# Substitutions in a Minibinder Against an Integrase

The target is an integrase, or possibly a single domain of one.

Target sequence: MSKPFDMELFLGGVLSGSYSTRQRHLRQAKAIQVAIFNRWHKDNPWAWQQKHLAWFLNHHVNSYAESTRYYYLLTIHFLTLRLGKPWRFEG

The site considered here includes a helical stretch bearing Thr21, Arg24, Arg27 and Gln28, a loop containing Ser63, Tyr64 and Ala65, and the helix that follows that loop, bearing Glu66, Ser67, Thr68, Tyr70, Tyr71 and Tyr72.

The binder is a helical miniprotein of 79 residues, which at the outset has no reliably modelled position on the target.

Starting sequence: PPLSKKARSRRRMIERAIRKVKKKIAKLSKKDRKKLNKLLKKLEKKFEESPGMTKKEYDDIADAVTEIDEAIGAAKKKQ

Structure prediction before any mutation:
């Protein structure tokens, strides 16, 4: 994949907080995008389902410190907000 | 002066996070341990300099924990 779906443009209207906070969420969203693409070849979040994000949480972030996992949950919340989906995930 | 309930909770959360990342760093290669221990020392210094653990201090320290967690994950993928 030479140029992935533009996550920065996609999330630009929903991310909030300081510049550094927004950059962390963007970095994490890109990490989620890469992981989902590597597993299902879906780099476009409009094609994602709840199971893709749940898989990422269980496979990639379950070993992280509680604060790190919390930040990934916030990033996923911004993704679902932008997608307009009512998906909920375990804290 | 005594810490508030919120400040004590913030400190306990960071203490747990530090213990967890120390354990994970110990399992890395010698080269990666040296790199990650430098980041860990900076994190621990910031924690020691934040005895009152305001919301802002907590957020800054939690961000540093996140960066270490992600760097550990990247190091494991290279192995």
């Amino acid at each position: 994949m030479s140029k992935p779906f533009d996550m920065e443009l996609f999330l630009g209207g929903v991310l909030s907080g300081s510049y550094s906070t927004r950059q962390r969420h963007l970095r994490q969203a890109k990490a989620i995008q890469v992981a989902i693409f590597n597993r299902w070849h879906k780099d476009n979040p409009w094609a994602w389902q709840q199971k893709h994000l749940a898989w990422f949480l269980n496979h990639h972030v379950n070993s992280y410190a509680e604060s790190t996992r919390y930040y990934y949950l916030l990033t996923i919340h911004f993704l679902t907000l932008r997608l307009g989906k009512p998906w909920r995930f375990e804290g | 002066p005594p810490l508030s309930k919120k400040a004590r909770s913030r400190r306990r959360m960071i203490e747990r996070a530090i213990r967890k990342v120390k354990k994970k760093i110990a399992k890395l290669s010698k080269k990666d341990r040296k790199k990650l221990n430098k980041l860990l020392k900076k994190l621990e210094k910031k924690f020691e300099e934040s005895p009152g653990m305001t919301k802002k201090e907590y957020d800054d320290i939690a961000d540093a924990v996140t960066e270490i967690d992600e760097a550990i994950g990247a190091a494991k993928k290279k192995q």

Each design makes one substitution in the incumbent, meaning the best design so far, and is compared with it. All structures and changes in binding described here come from computation, not from experiment.

## Design 1: I68V

I68V, in helix 3 of the binder, is expected to reduce affinity. Valine keeps the branched, nonpolar character of isoleucine but is one carbon smaller. Neither version can be placed on the target with confidence, so no contact explains the difference. The starting design remains the incumbent.

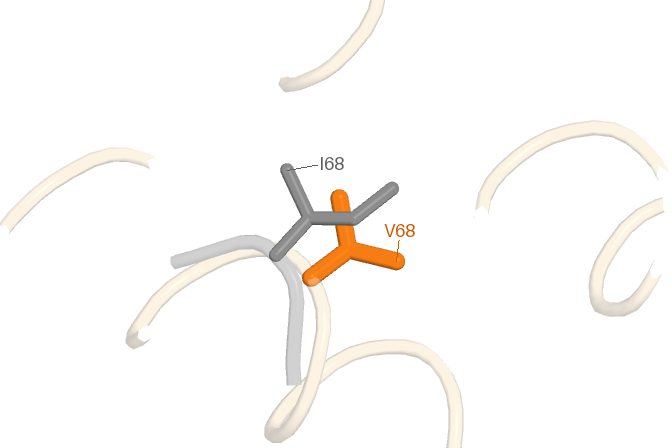
The I68V substitution, with the old side chain in gray and the new one in orange; target residues, blue in other close-ups, are too distant to be drawn. Dashes in these pictures mark polar contacts in a single prediction; the discussion ignores those that don't recur across predictions.

## Design 2: A62H

Predicted affinity falls with A62H, also in helix 3. A methyl group gives way to a larger, polar imidazole ring. Histidine generally favors a helix less than alanine does, but the binding mode is uncertain before and after, and the cause remains open. The binder keeps Ala62.

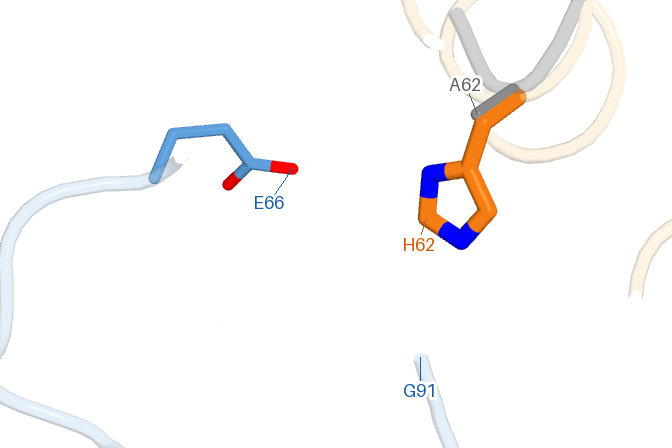
A62H near target Glu66 and Gly91, with the old binder laid onto the new pose.

## Design 3: R16Y

R16Y, in helix 1, lowers predicted affinity. The substitution removes a flexible, positively charged side chain and supplies a neutral aromatic one. Neither design has a dependable orientation on the target, so the loss cannot be traced to a particular partner. The binder's Arg16 stays.

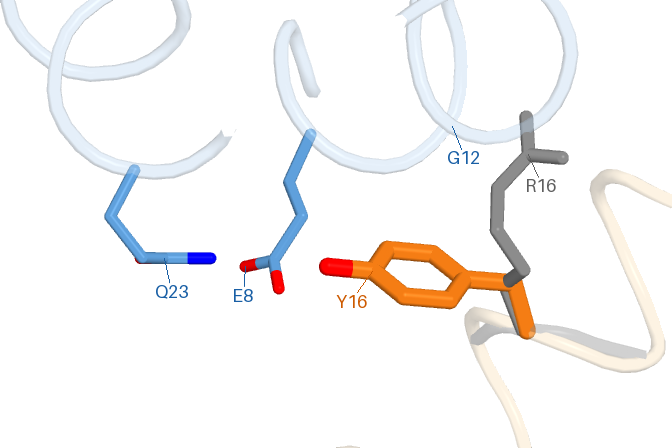
R16Y with target Glu8, Gly12 and Gln23, the old binder superimposed on the new pose.

## Design 4: V65N

With V65N in helix 3, affinity is expected to decline. Asparagine puts a polar amide where valine offers only hydrocarbon, which might disturb packing within the binder. The complex remains too uncertain to offer an explanation from contacts, and the substitution is dropped.

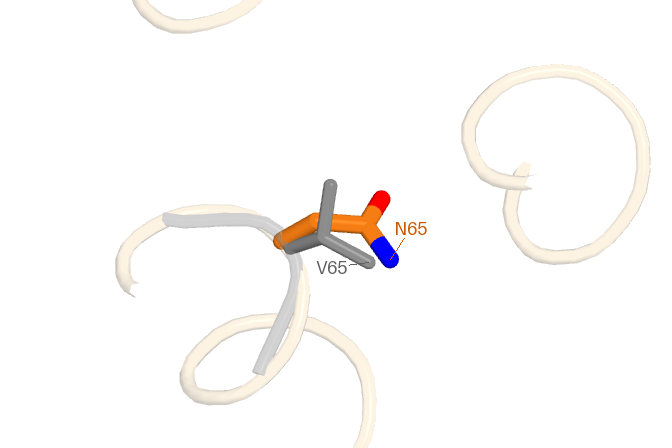
V65N, with the old binder laid onto the new pose and no target residue near enough to be drawn.

## Design 5: A17F

A17F, in helix 1, is expected to reduce affinity. Phenylalanine offers much more nonpolar surface than alanine, yet the binder still finds no well-defined position, and there are no trustworthy contacts to interpret. The starting design is still the incumbent.

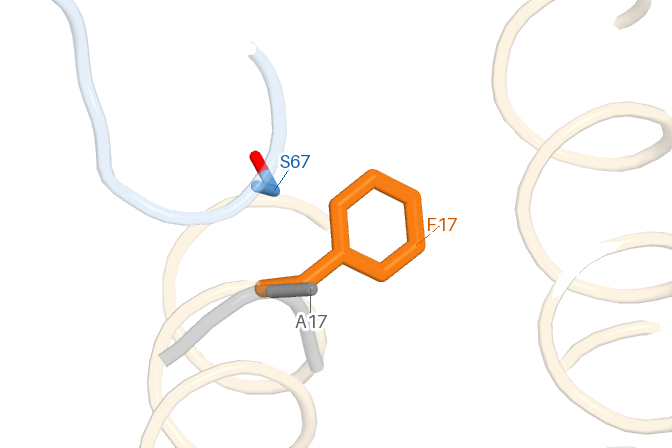
A17F beside target Ser67, with the old binder overlaid on the new pose.

## Design 6: A17D

A17D, at the same position, is expected to enhance affinity. Whereas the alanine version has no clear placement, this binder docks in a defined way. Its Asp17 rests against target Ala65 and Glu66, forms hydrogen bonds to the backbone of Glu66 and Ser67, and also bonds to the Ser67 side chain.

These target residues lie where a loop becomes a helix. In the first turn of a helix, backbone NH groups lack their usual partners, and a short side chain ending in a carboxylate is well suited to accept their hydrogen bonds. Asp17 probably caps the target helix in this way, with a benefit that appears to outweigh the nearby negative charge of target Glu66. This design becomes the incumbent.

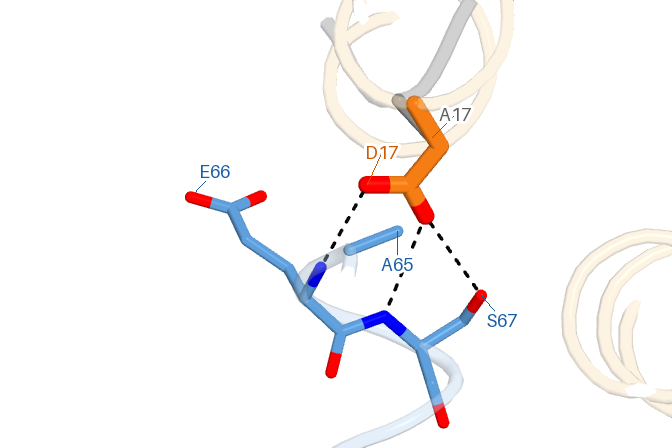
A17D with target Ala65, Glu66 and Ser67.

## Design 7: D17M

Predicted affinity falls sharply with D17M in helix 1. The long, nonpolar methionine cannot reproduce the hydrogen bonds that aspartate makes to target Glu66 and Ser67, and the binder's placement becomes uncertain again. Relief from the repulsion between like charges seems to be poor compensation. Asp17 is retained.

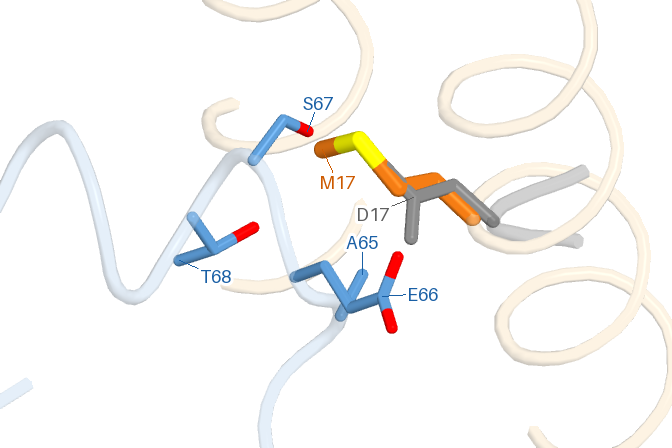
D17M laid onto the earlier design's pose, with target Ala65, Glu66, Ser67 and Thr68.

## Design 8: D17E

D17E is expected to reduce affinity greatly. Glutamate preserves the charge of aspartate and adds just one methylene group, but the defined binding mode disappears. Negative charge alone is therefore insufficient at binder position 17. The likely requirement is geometric, with the shorter side chain holding its carboxylate at a suitable distance from the backbone of target Glu66 and Ser67. The incumbent stands.

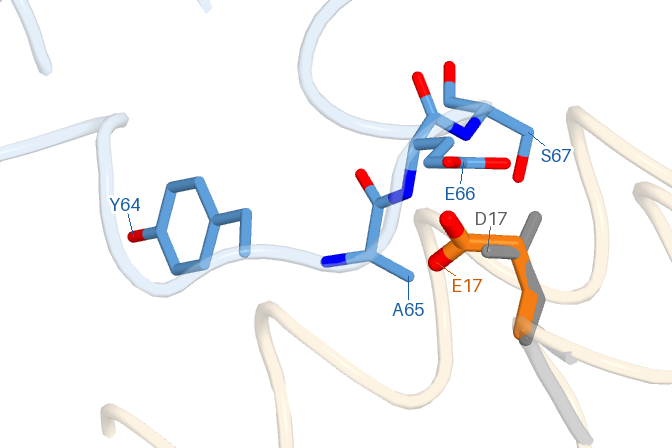
D17E superimposed on the earlier design's pose, beside target Tyr64, Ala65, Glu66 and Ser67.

## Design 9: E70D

E70D, in helix 3, brings a fall in predicted affinity. In the incumbent, Glu70 forms a salt bridge with target Arg27 and a hydrogen bond with target Tyr72. With aspartate, the complex can no longer be modelled reliably, perhaps because the shorter side chain cannot reach those partners. As at position 17, the two acidic residues are not interchangeable, and the binder keeps Glu70.

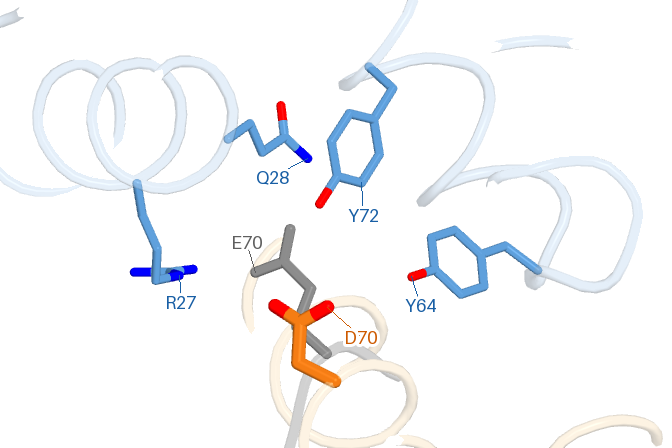
E70D with target Arg27, Gln28, Tyr64 and Tyr72.

## Design 10: E70N

A large drop in predicted affinity follows E70N. Asparagine is both shorter than glutamate and neutral, so it cannot form the salt bridge to target Arg27, and the binder loses its settled position. The penalty is greater than with the similarly sized aspartate, which suggests that charge matters here. The incumbent is unchanged.

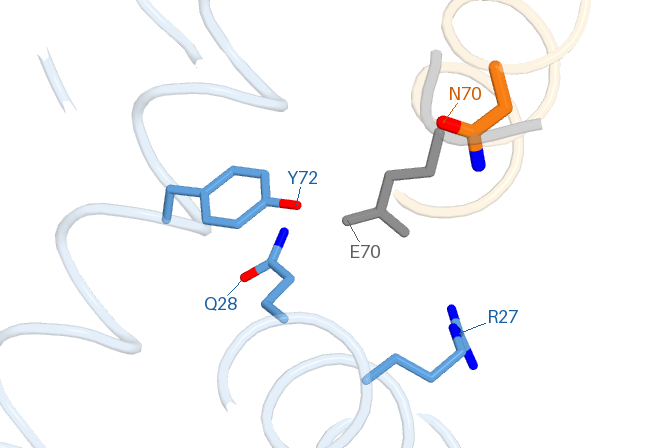
E70N with target Arg27, Gln28 and Tyr72.

## Design 11: E70Q

E70Q is expected to reduce affinity substantially. Glutamine has the reach of glutamate and could in principle still form a hydrogen bond with target Tyr72, but it offers no charge to target Arg27. No dependable arrangement emerges. Taken together, the substitutions at position 70 imply that this incumbent depends chiefly on the negative charge there, and also on side-chain length. Glu70 is carried forward.

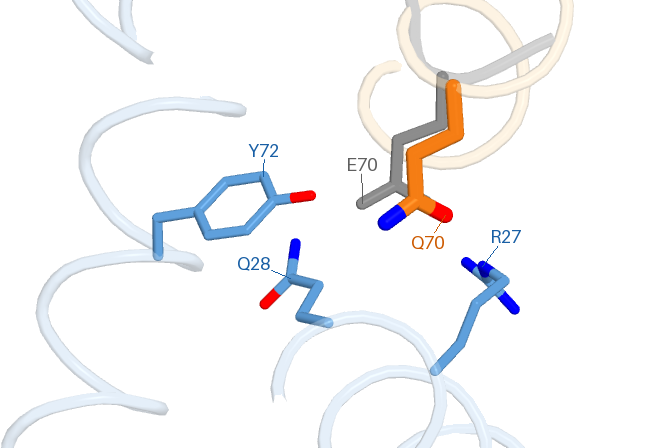
E70Q laid onto the earlier design's pose, near target Arg27, Gln28 and Tyr72.

## Design 12: T66E

Predicted affinity rises sharply with T66E in helix 3. The binder's Thr66 simply lies against target Thr68. Its replacement, Glu66, keeps that contact, extends to touch target Arg24 and Gln28, forms salt bridges with Arg24 and Arg27, and makes a hydrogen bond to Gln28. A long acidic side chain plausibly suits this position because it can reach the target's arginine-bearing helix and complement its positive charge.

Neighboring contacts shift as well. The backbone of binder Ala62 gains a hydrogen bond to target Arg24, and binder Asp63 gains a salt bridge with target Arg27, while binder Glu70 loses its hydrogen bond to target Tyr72. The benefit may thus reflect a broader adjustment of helix 3. The new incumbent carries A17D and T66E.

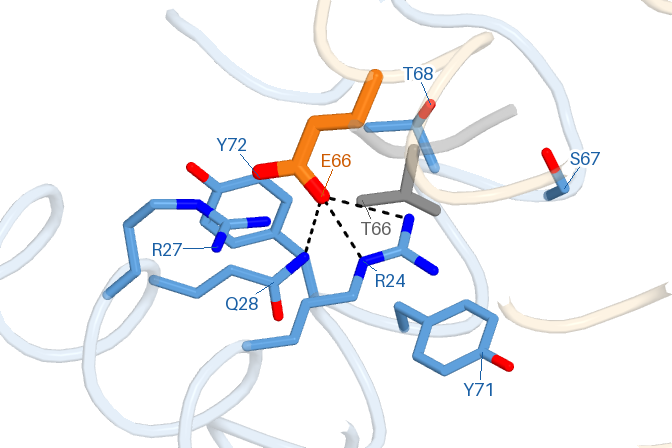
T66E among target Arg24, Arg27, Gln28, Ser67, Thr68, Tyr71 and Tyr72.

## Design 13: Y58F

Y58F, earlier in helix 3, is expected to enhance affinity. The binder's Tyr58 contacts target Tyr71, whereas Phe58 lies against both Tyr70 and Tyr71. The substitution removes only the hydroxyl group, which is costly to bury without a hydrogen-bonding partner. Its absence may let the ring fit more snugly into this aromatic patch. Y58F joins A17D and T66E in the incumbent.

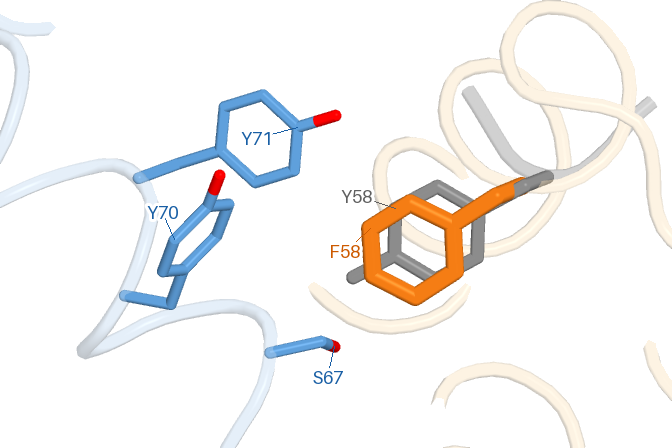
Y58F with target Ser67, Tyr70 and Tyr71.

## Design 14: E66M

With E66M in helix 3, predicted affinity falls steeply. In the present incumbent, the binder's Glu66 has a salt bridge to target Arg24 and a hydrogen bond to Gln28, and it touches Gln28 and Thr68. Methionine occupies much the same space, contacting Arg24, Gln28 and Thr68, but makes neither polar interaction. The hydrogen bond from the backbone of binder Ala62 to target Arg24 also disappears.

Since threonine and methionine both provide packing and both fare much worse than glutamate, the carboxylate appears to be the important feature. The binder keeps Glu66.

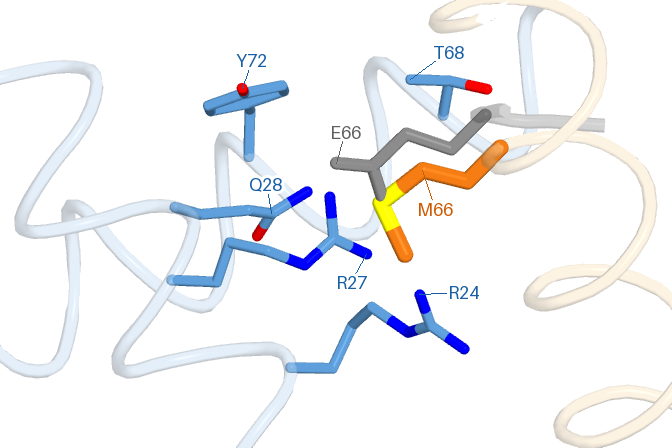
E66M with target Arg24, Arg27, Gln28, Thr68 and Tyr72.

## Design 15: D17R

D17R, in helix 1, is expected to reduce affinity severely. On charge alone, arginine might seem a good neighbor for target Glu66. Its long side chain donates hydrogen bonds, however, and cannot replace aspartate as an acceptor for the backbone of target Glu66 and Ser67. The binder no longer docks convincingly, which suggests that satisfying this backbone matters more than matching the nearest charge. Asp17 stays.

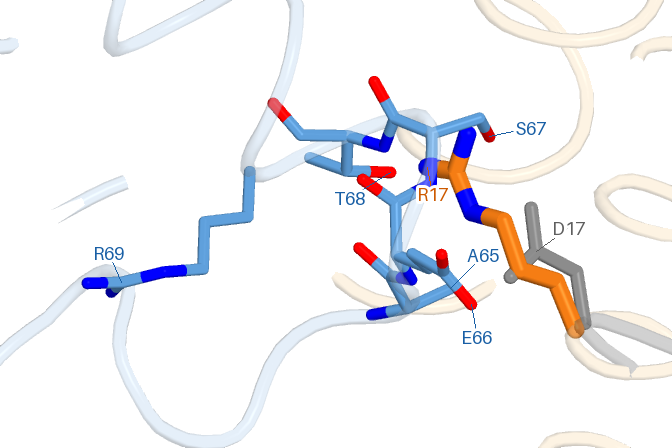
D17R overlaid on the earlier design's pose, with target Ala65, Glu66, Ser67, Thr68 and Arg69.

## Design 16: D17F

Predicted affinity drops far below the incumbent's with D17F. The bulky ring cannot make aspartate's hydrogen bonds to target Glu66 and Ser67, and the binding mode becomes indeterminate, as it is with phenylalanine in design 5. Even the added contacts along helix 3 seem unable to make up for the loss of Asp17. The substitution is not kept.

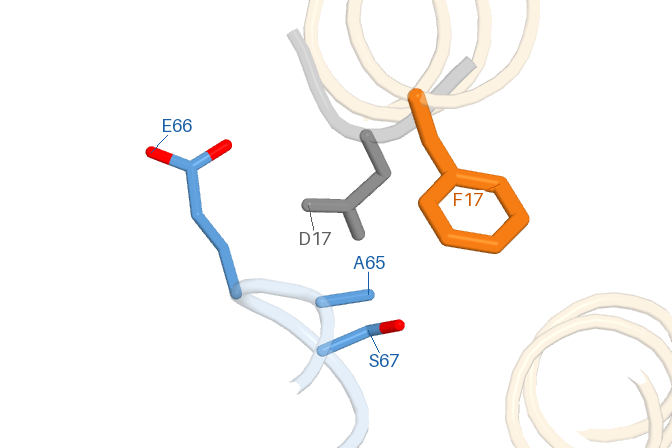
D17F beside target Ala65, Glu66 and Ser67.

## Design 17: I14Q

I14Q, in helix 1, lowers predicted affinity. Isoleucine and glutamine each only graze target Ser67, so local contacts do not account for the result. The differences lie in helix 3, where the backbone hydrogen bond of binder Ala62 and the salt bridge of binder Glu66, each to target Arg24, are lost. Ile14 may help to hold the binder's helices in register, although that is an inference. The incumbent stands.

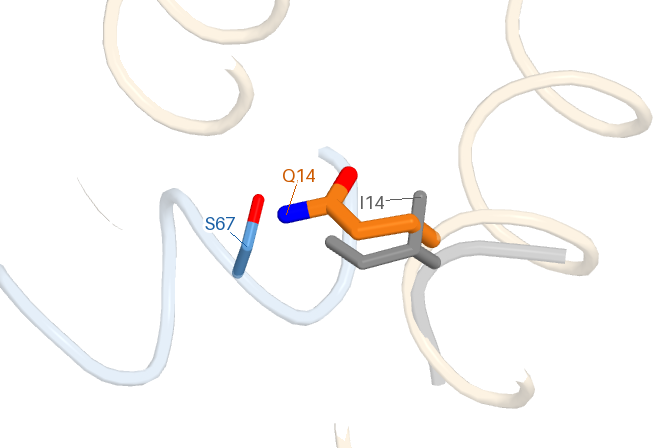
I14Q near target Ser67.

## The resulting binder and what the target favors

The best design overall is design 13, which combines A17D, Y58F and T66E. Its predicted affinity is far higher than that of the starting design, and its interface is modelled with confidence.

Final sequence: PPLSKKARSRRRMIERDIRKVKKKIAKLSKKDRKKLNKLLKKLEKKFEESPGMTKKEFDDIADAVEEIDEAIGAAKKKQ

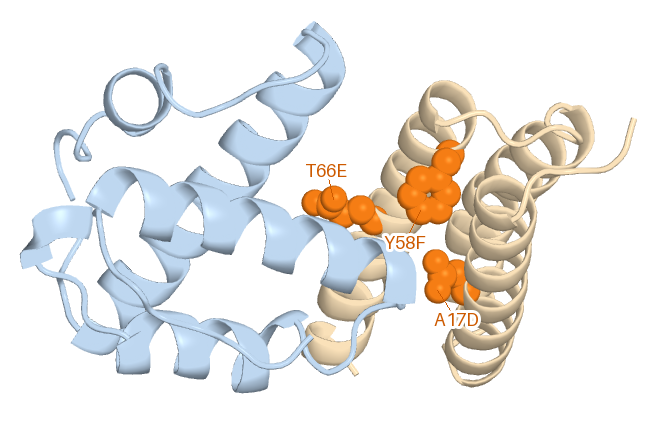
The whole final complex, with the target in pale blue, the binder in pale orange and the side chains that differ from the start as orange spheres.

On helix 1, the predictions favor a short, acidic hydrogen-bond acceptor at position 17, facing the start of the target helix at Glu66 and Ser67. Aspartate outperforms alanine, glutamate, methionine, arginine and phenylalanine there. Around it, binder Met13 lies against the same target residues, Arg16 forms a salt bridge with target Glu66, and Lys20 and Lys24 bond to the target backbone at Tyr64 and Ser63, respectively.

On helix 3, they favor glutamate at position 66, directed at target Arg24 and Gln28, and phenylalanine over tyrosine at position 58, against target Tyr70 and Tyr71. The small binder residue Ala62 contacts target Arg24 and Tyr71. Binder Asp63 pairs with target Arg24 and Arg27, binder Asp59 bonds to target Tyr71, and binder Asp69 bonds to target Ala65 and Thr68, although no substitution tests these aspartates. Glutamate is also preferred at binder position 70, but that evidence predates T66E, and Glu70 is not among the final contacts.

The predictions argue against neutralizing the binder's acids at positions 17, 66 and 70, exchanging aspartate and glutamate at 17 or 70, and replacing the nonpolar Ile14 with glutamine. Overall, they favor carboxylates of suitable reach facing the target's helix end and its arginines, together with a nonpolar ring against its tyrosines.